# Editing a nanobody against a Paenibacillaceae carrier domain-containing protein

Target, a carrier domain-containing protein from Paenibacillaceae (possibly one domain of it): MIQLTKEQEIMGFLRKTIANLTENPALEQELEDDQLIQQAGMDSVRIIKLIVEIELNYEIAFDDDELLTENFATLKVIGEQINQKLGVSL

Starting nanobody, numbered sequentially rather than by an antibody scheme: EVQLVESGGGLVQAGGSLRLFCAASGFTFGDLIMAWLRQAPGKRREWVALIDYEGSTLYADSVKDRFTISRDNAKNTVSLQMNSLKPEDTAIYFCARINPNLVRLWGQGTQVTVSS

Backbone model:
Amino acid sequence: MIQLTKEQEIMGFLRKTIANLTENPALEQELEDDQLIQQAGMDSVRIIKLIVEIELNYEIAFDDDELLTENFATLKVIGEQINQKLGVSL
Amino acid sequence: EVQLVESGGGLVQAGGSLRLFCAASGFTFGDLIMAWLRQAPGKRREWVALIDYEGSTLYADSVKDRFTISRDNAKNTVSLQMNSLKPEDTAIYFCARINPNLVRLWGQGTQVTVSS
């Protein structure tokens, strides 16, 4: 039986959430880790909704000085933000 | 000056209802996202509900079907109708404005206390 790593779970959550927010199921598999999500249909409203979904799902809270557009620009960077908060929160 | 002021908090028995209001001054809501968050003692501040400029909403699962966020752009207010209140809803409730660049403006909060 294969268990997902924490990083794999986070990336899967992000891909699924972005696919849902953009109403584009293909993005779940086609979005690259280092691709700018704004170029894949994630406007500012959708990015804010993604941040809310992250905070609800992982029970974390980003500080105002962490809410910078560059911190949510790609799956890779978003995953790093989540890992950092989970390490501090735990 | 730019300001958000919450009101409508208080003490209520479990199963009761409360309506919170948030009034904005110094700006108009326009195309901004408005939200309610809450912070219970010893817990992080958490999202409760958000409403975008088209009226689309998002709710935390713990409050879905009990709370309703609404906005009145003519009165420059956002409100939170809270029904079927539970002791775990006890918190300071904050109104927030969220800019497209993710910068947030917060009110000072209003206390909601739900007794069992």

All structures and binding outcomes here come from computational predictions, not measurements.

## 1. Y53I/L102I

The binder's Y53 in CDR2 rests on target V45, while its L102 in CDR3 contacts target I48, I51, L67, L68 and T69. What happens when both become isoleucine?

Result: Predicted affinity falls, and the starting design remains the current lead. No reliable bound pose emerges, and neither edit can be singled out.

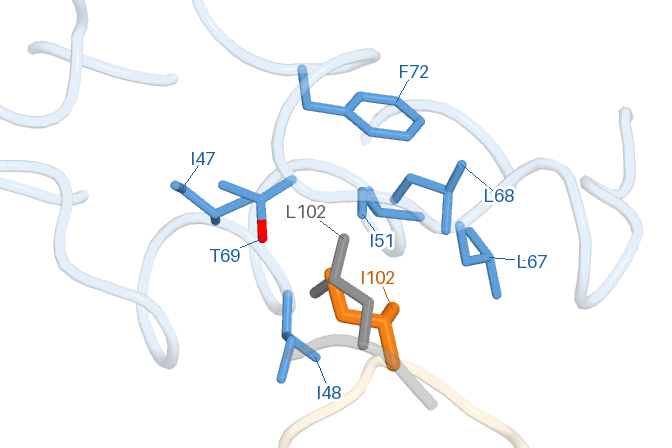
L102I near target I48, I51, L67 and T69, with the old side chain gray, the new one orange and target residues blue. The close-ups each come from a single predicted structure, whose polar contacts are dashed; the text goes by what most predictions agree on, which may be fewer bonds.

## 2. L32Y

The binder's L32 in CDR1 makes no consistent target contact. Does tyrosine here matter?

Result: Predicted binding is stronger, and this candidate becomes the current lead. Y32 makes no consistent contact either, so the contacts do not explain the gain.

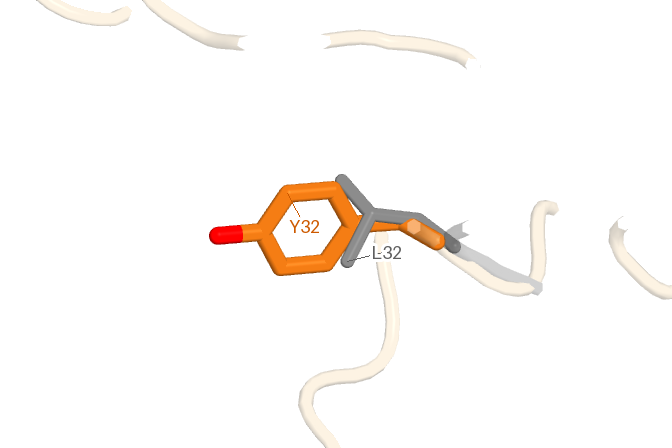
L32Y, with no target residue close enough to draw.

## 3. N99V

The binder's N99 in CDR3 only grazes target I48. How does valine fare there?

Result: Predicted affinity is far lower, with no dependable pose. Since asparagine contributes little contact, it may instead support the loop's shape.

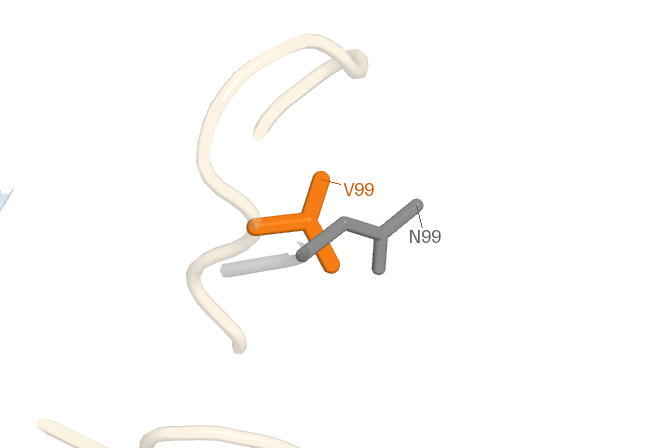
N99V, with no target residue within drawing range.

## 4. N99L/L102Y

In CDR3, N99 brushes target I48, and L102 nestles among target I48, I51, L67, T69 and F72. What do leucine and tyrosine, respectively, do here?

Result: This is a much poorer predicted binder. L99 still brushes I48. Y102 gains target I47 but loses T69 and F72, and binder W106 loses its hydrogen bond to target D64. The ring may fit poorly, though losing N99 could also be responsible.

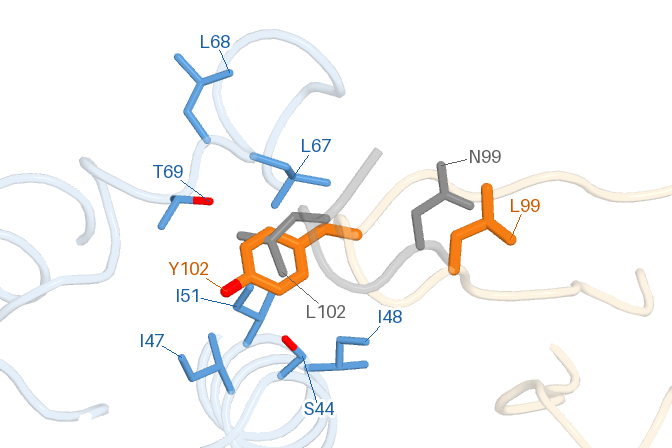
N99L/L102Y near target I47, I48, I51 and L67.

## 5. Y53N

The binder's Y53 leans on target V45. What if it becomes the smaller asparagine?

Result: Predicted affinity is about the same, and the current lead stays. N53 hardly reaches V45, suggesting that the ring's contact adds little.

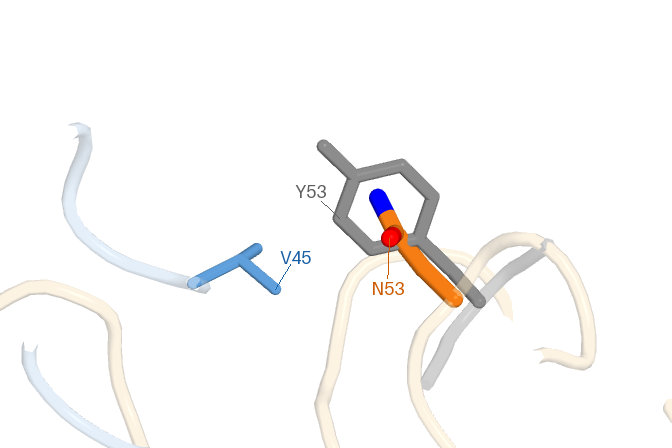
Y53N beside target V45.

## 6. L58E/P100V

L58 in CDR2 lies against target K49, and P100 in CDR3 skims target S44. How does the binder respond to glutamate at 58 and valine at 100?

Result: Predicted binding is much weaker, and the pose is uncertain. Glutamate may be repelled by nearby target E53, or losing proline may loosen CDR3.

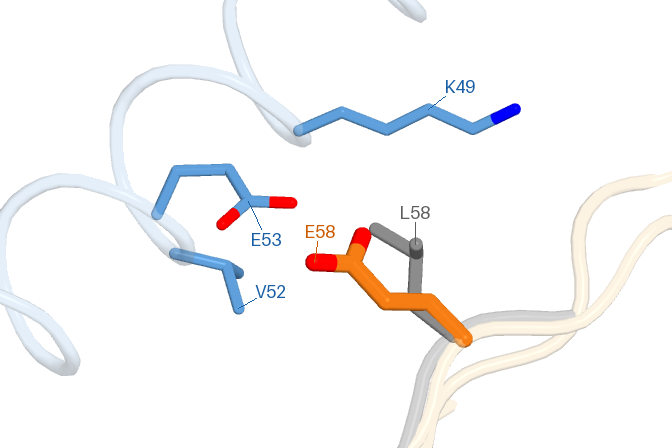
L58E overlaid on the earlier design's pose, near target K49, V52 and E53.

## 7. I33K/L102F

I33 in CDR1 contacts target V45 and I48, while binder L102 occupies the patch around target I51 and L67. What follows from lysine at 33 and phenylalanine at 102?

Result: Predicted affinity falls sharply, leaving no trustworthy pose. A charge against nonpolar side chains or an oversized ring could each be the cause.

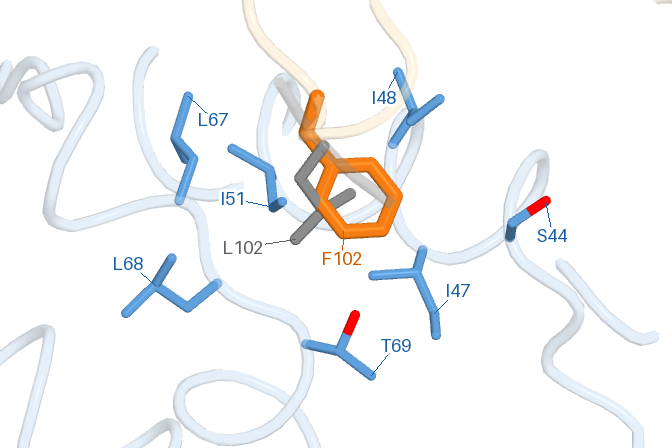
L102F near target I48, I51, L67 and T69.

## 8. T28I/Y53N

T28 in CDR1 has no regular target contact, and binder Y53 touches target V45. What does editing them together do?

Result: Predicted binding is essentially unchanged, so neither edit is kept. I28 makes no regular contact, N53 grazes V45, and binder D52 gains packing against target K49. Both edited positions appear tolerant.

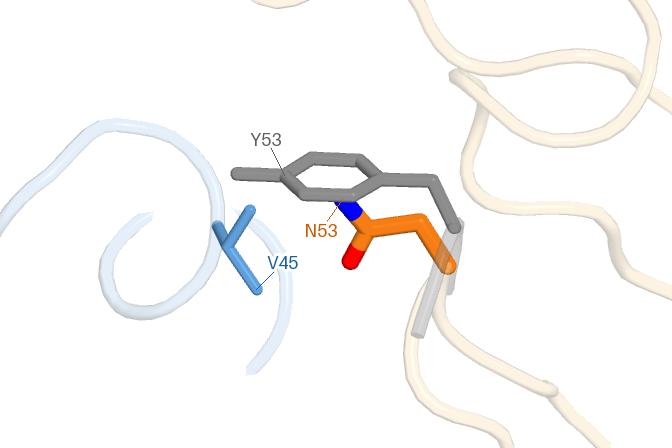
Y53N next to target V45.

## 9. F29I/I33V

In CDR1, F29 has no lasting target contact, while I33 meets target V45 and I48. What happens when both shrink but stay nonpolar?

Result: Predicted affinity rises, and both edits join L32Y in the current lead. I29 stays off the interface, and V33 keeps both partners. Binder L50 gains target V52, while binder L102 loses I48. The nanobody may seat a little differently, but neither edit can be credited alone.

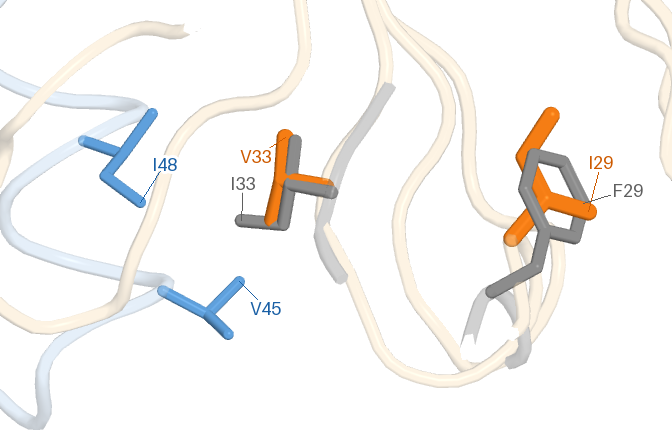
F29I/I33V with target V45 and I48.

## 10. L50R/Y59P

In CDR2, L50 presses against target K49 and V52, whereas Y59 has no consistent partner. How do arginine at 50 and proline at 59 fare?

Result: The candidate is a far poorer predicted binder, without a reliable pose. Arginine may repel K49, and proline may distort the backbone.

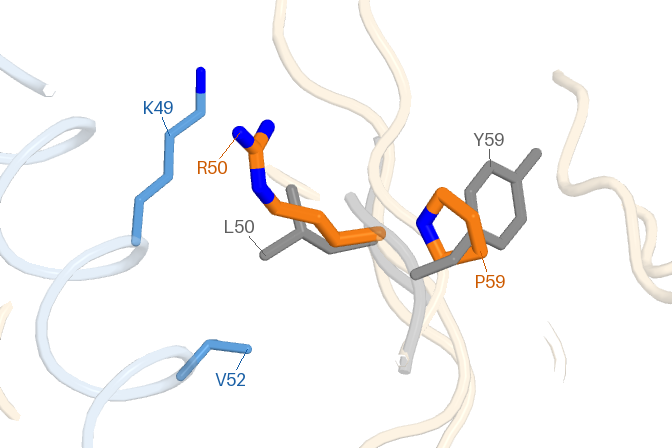
L50R/Y59P overlaid on the earlier design's pose, beside target K49 and V52.

## 11. L102T

The binder's L102 now contacts target I47, I51, L67, T69 and F72. What does the smaller, more polar threonine do?

Result: Predicted affinity is much lower. T102 holds no lasting contact, binder R44 leaves target I60 and A61, and binder R104 loses its hydrogen bond to the backbone of target F62. Leucine probably anchors CDR3 in this largely hydrophobic patch, steadying other contacts.

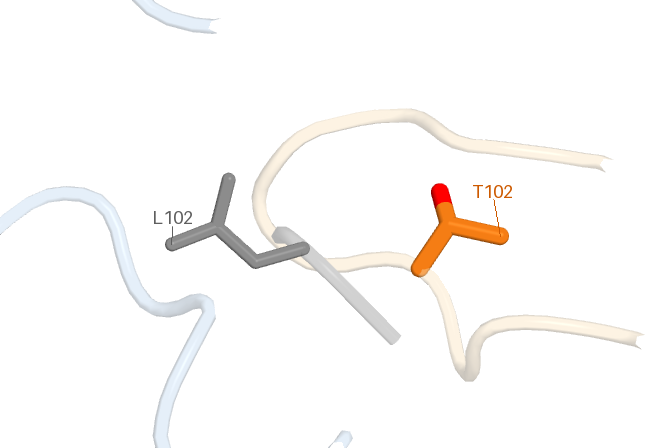
L102T, with the old binder overlaid on the new pose and no target residue close enough to draw.

## 12. Y53L/L58K

In CDR2, Y53 touches target V45, and L58 touches target K49. What changes with leucine at 53 and lysine at 58?

Result: Predicted affinity holds roughly level, and the current lead is retained. L53 only brushes V45, while K58 contacts target V52 and forms a salt bridge with target E53. The cost of stripping water from those charges may offset their attraction.

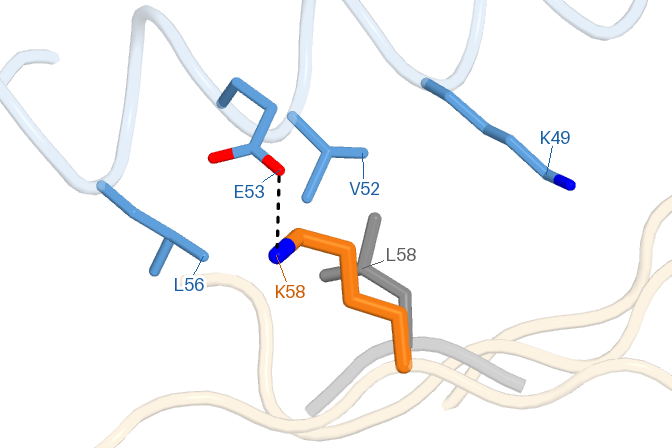
L58K among target K49, V52, E53 and L56.

## 13. Y53S/I98V

The binder's Y53 rests on target V45, and its I98 in CDR3 on target I48. What if both side chains are shortened?

Result: This is a better predicted binder, and both edits pass into the current lead. S53 has no consistent contact, while V98 still meets I48. Less bulk may ease the fit, but the contacts show no clear cause, and neither edit is tested alone.

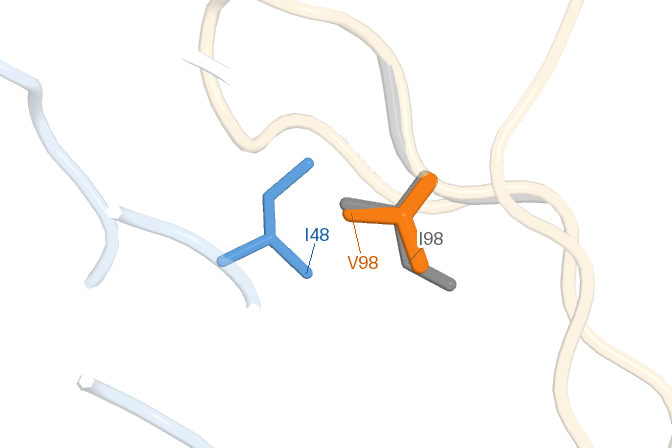
I98V beside target I48.

## 14. D52R/V98P

D52 in CDR2 touches target V45 and forms a salt bridge with target K49, while binder V98 contacts target I48. What do arginine at 52 and proline at 98 bring?

Result: Predicted binding is far weaker, with no settled pose. Reversing the charge probably repels K49, and proline may also disturb CDR3.

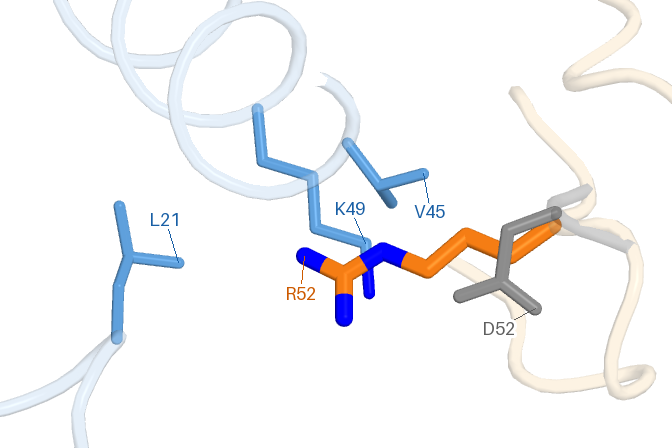
D52R overlaid on the earlier design's pose, near target L21, V45 and K49.

## 15. L58E/R104Y

The binder's L58 now contacts target K49, V52 and E53. R104 in CDR3 forms a salt bridge with target D64, hydrogen-bonds to the target backbone at F62 and touches target L67. How do glutamate and tyrosine, respectively, compare?

Result: Predicted affinity falls steeply, and the binder cannot be placed reliably. Tyrosine cannot keep the salt bridge, and glutamate would sit near acidic E53, so either edit could contribute.

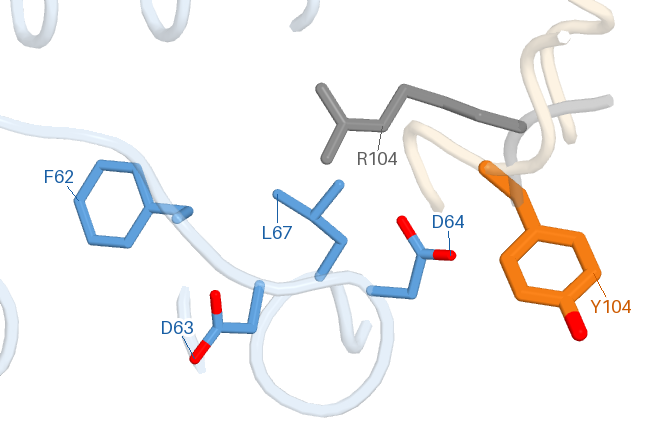
R104Y with target F62, D63, D64 and L67.

## 16. L50R

The binder's L50 sits against target K49 and V52. What does arginine do without an accompanying edit?

Result: Predicted affinity is far lower, with no dependable pose. This edit alone is enough, probably because it crowds a positive charge against K49 and nonpolar V52.

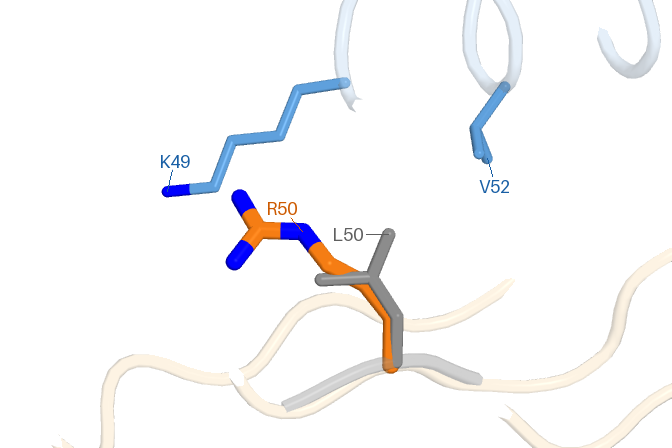
L50R overlaid on the earlier design's pose, with target K49 and V52.

## 17. D52G

The binder's D52 touches target V45 and pairs its charge with target K49. What if glycine removes that side chain?

Result: Predicted binding is much weaker, and no reliable pose is found. The salt bridge likely matters, although glycine may also make CDR2 too flexible.

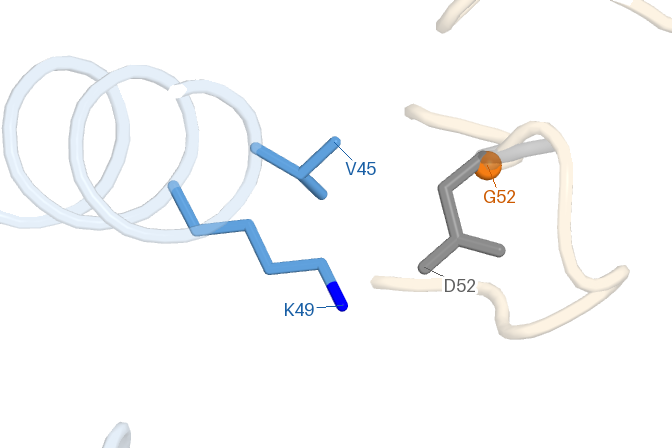
D52G overlaid on the earlier design's pose, beside target V45 and K49.

## 18. L102Q

The binder's L102 lies among target I47, I51, L67, T69 and F72. How does glutamine, similar in size but polar, fare?

Result: The candidate is a much poorer predicted binder. Q102 merely grazes L67. Binder P100 gains contact with target I48, and binder N101 hydrogen-bonds to T69, but these apparently cannot replace leucine's hydrophobic packing.

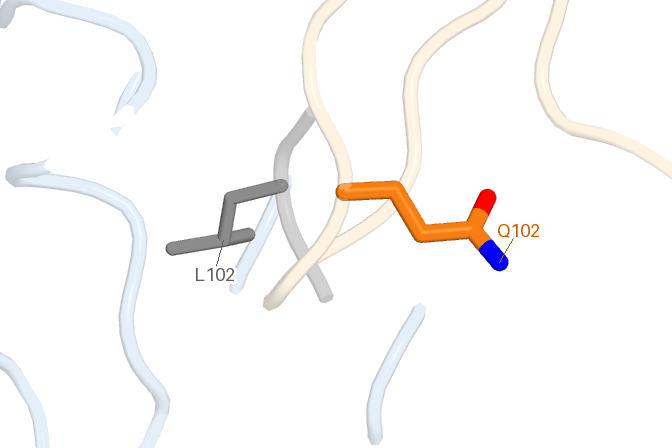
L102Q, with the old binder overlaid on the new pose and no target residue within drawing range.

## Which design is best overall?

Candidate 13 carries F29I/L32Y/I33V/Y53S/I98V. Its predicted affinity is far higher than the starting design's, and its interface is modelled with confidence.

Final sequence: EVQLVESGGGLVQAGGSLRLFCAASGFTIGDYVMAWLRQAPGKRREWVALIDSEGSTLYADSVKDRFTISRDNAKNTVSLQMNSLKPEDTAIYFCARVNPNLVRLWGQGTQVTVSS

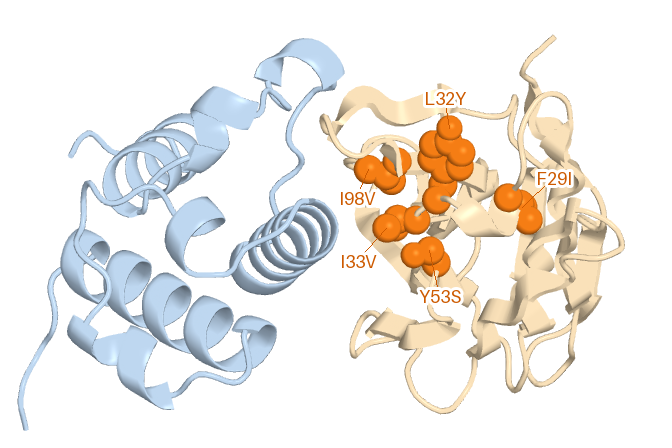
The whole final complex, with the target pale blue, the binder pale orange and side chains that differ from the start as orange spheres.

## What does this target want from a binder?

The predictions favor moderately sized aliphatic side chains against the target's helical surface. Binder L102 fills the patch of target I47, I51, L67, T69 and F72. Binder V33 and V98 together cover target V45 and I48, while binder L50 and L58 lie along target K49 and V52.

They also favor complementary charges, with binder D52 facing target K49 and binder R104 facing target D64. In the framework, R44, W47 and W106 hydrogen-bond to target E59 (backbone), E55 and D64, respectively, though no edit tests them. Binder position 53 appears permissive.

In the binder, the predictions argue against polar residues at 102, arginine at 50, removing D52, and replacing N99 with valine despite its sparse contact. Aromatics or isoleucine at 102, lysine at 33, glutamate at 58, tyrosine at 104, valine at 100 and prolines at 59 or 98 also accompany weaker predicted binding, but only in paired edits, so their individual effects remain uncertain.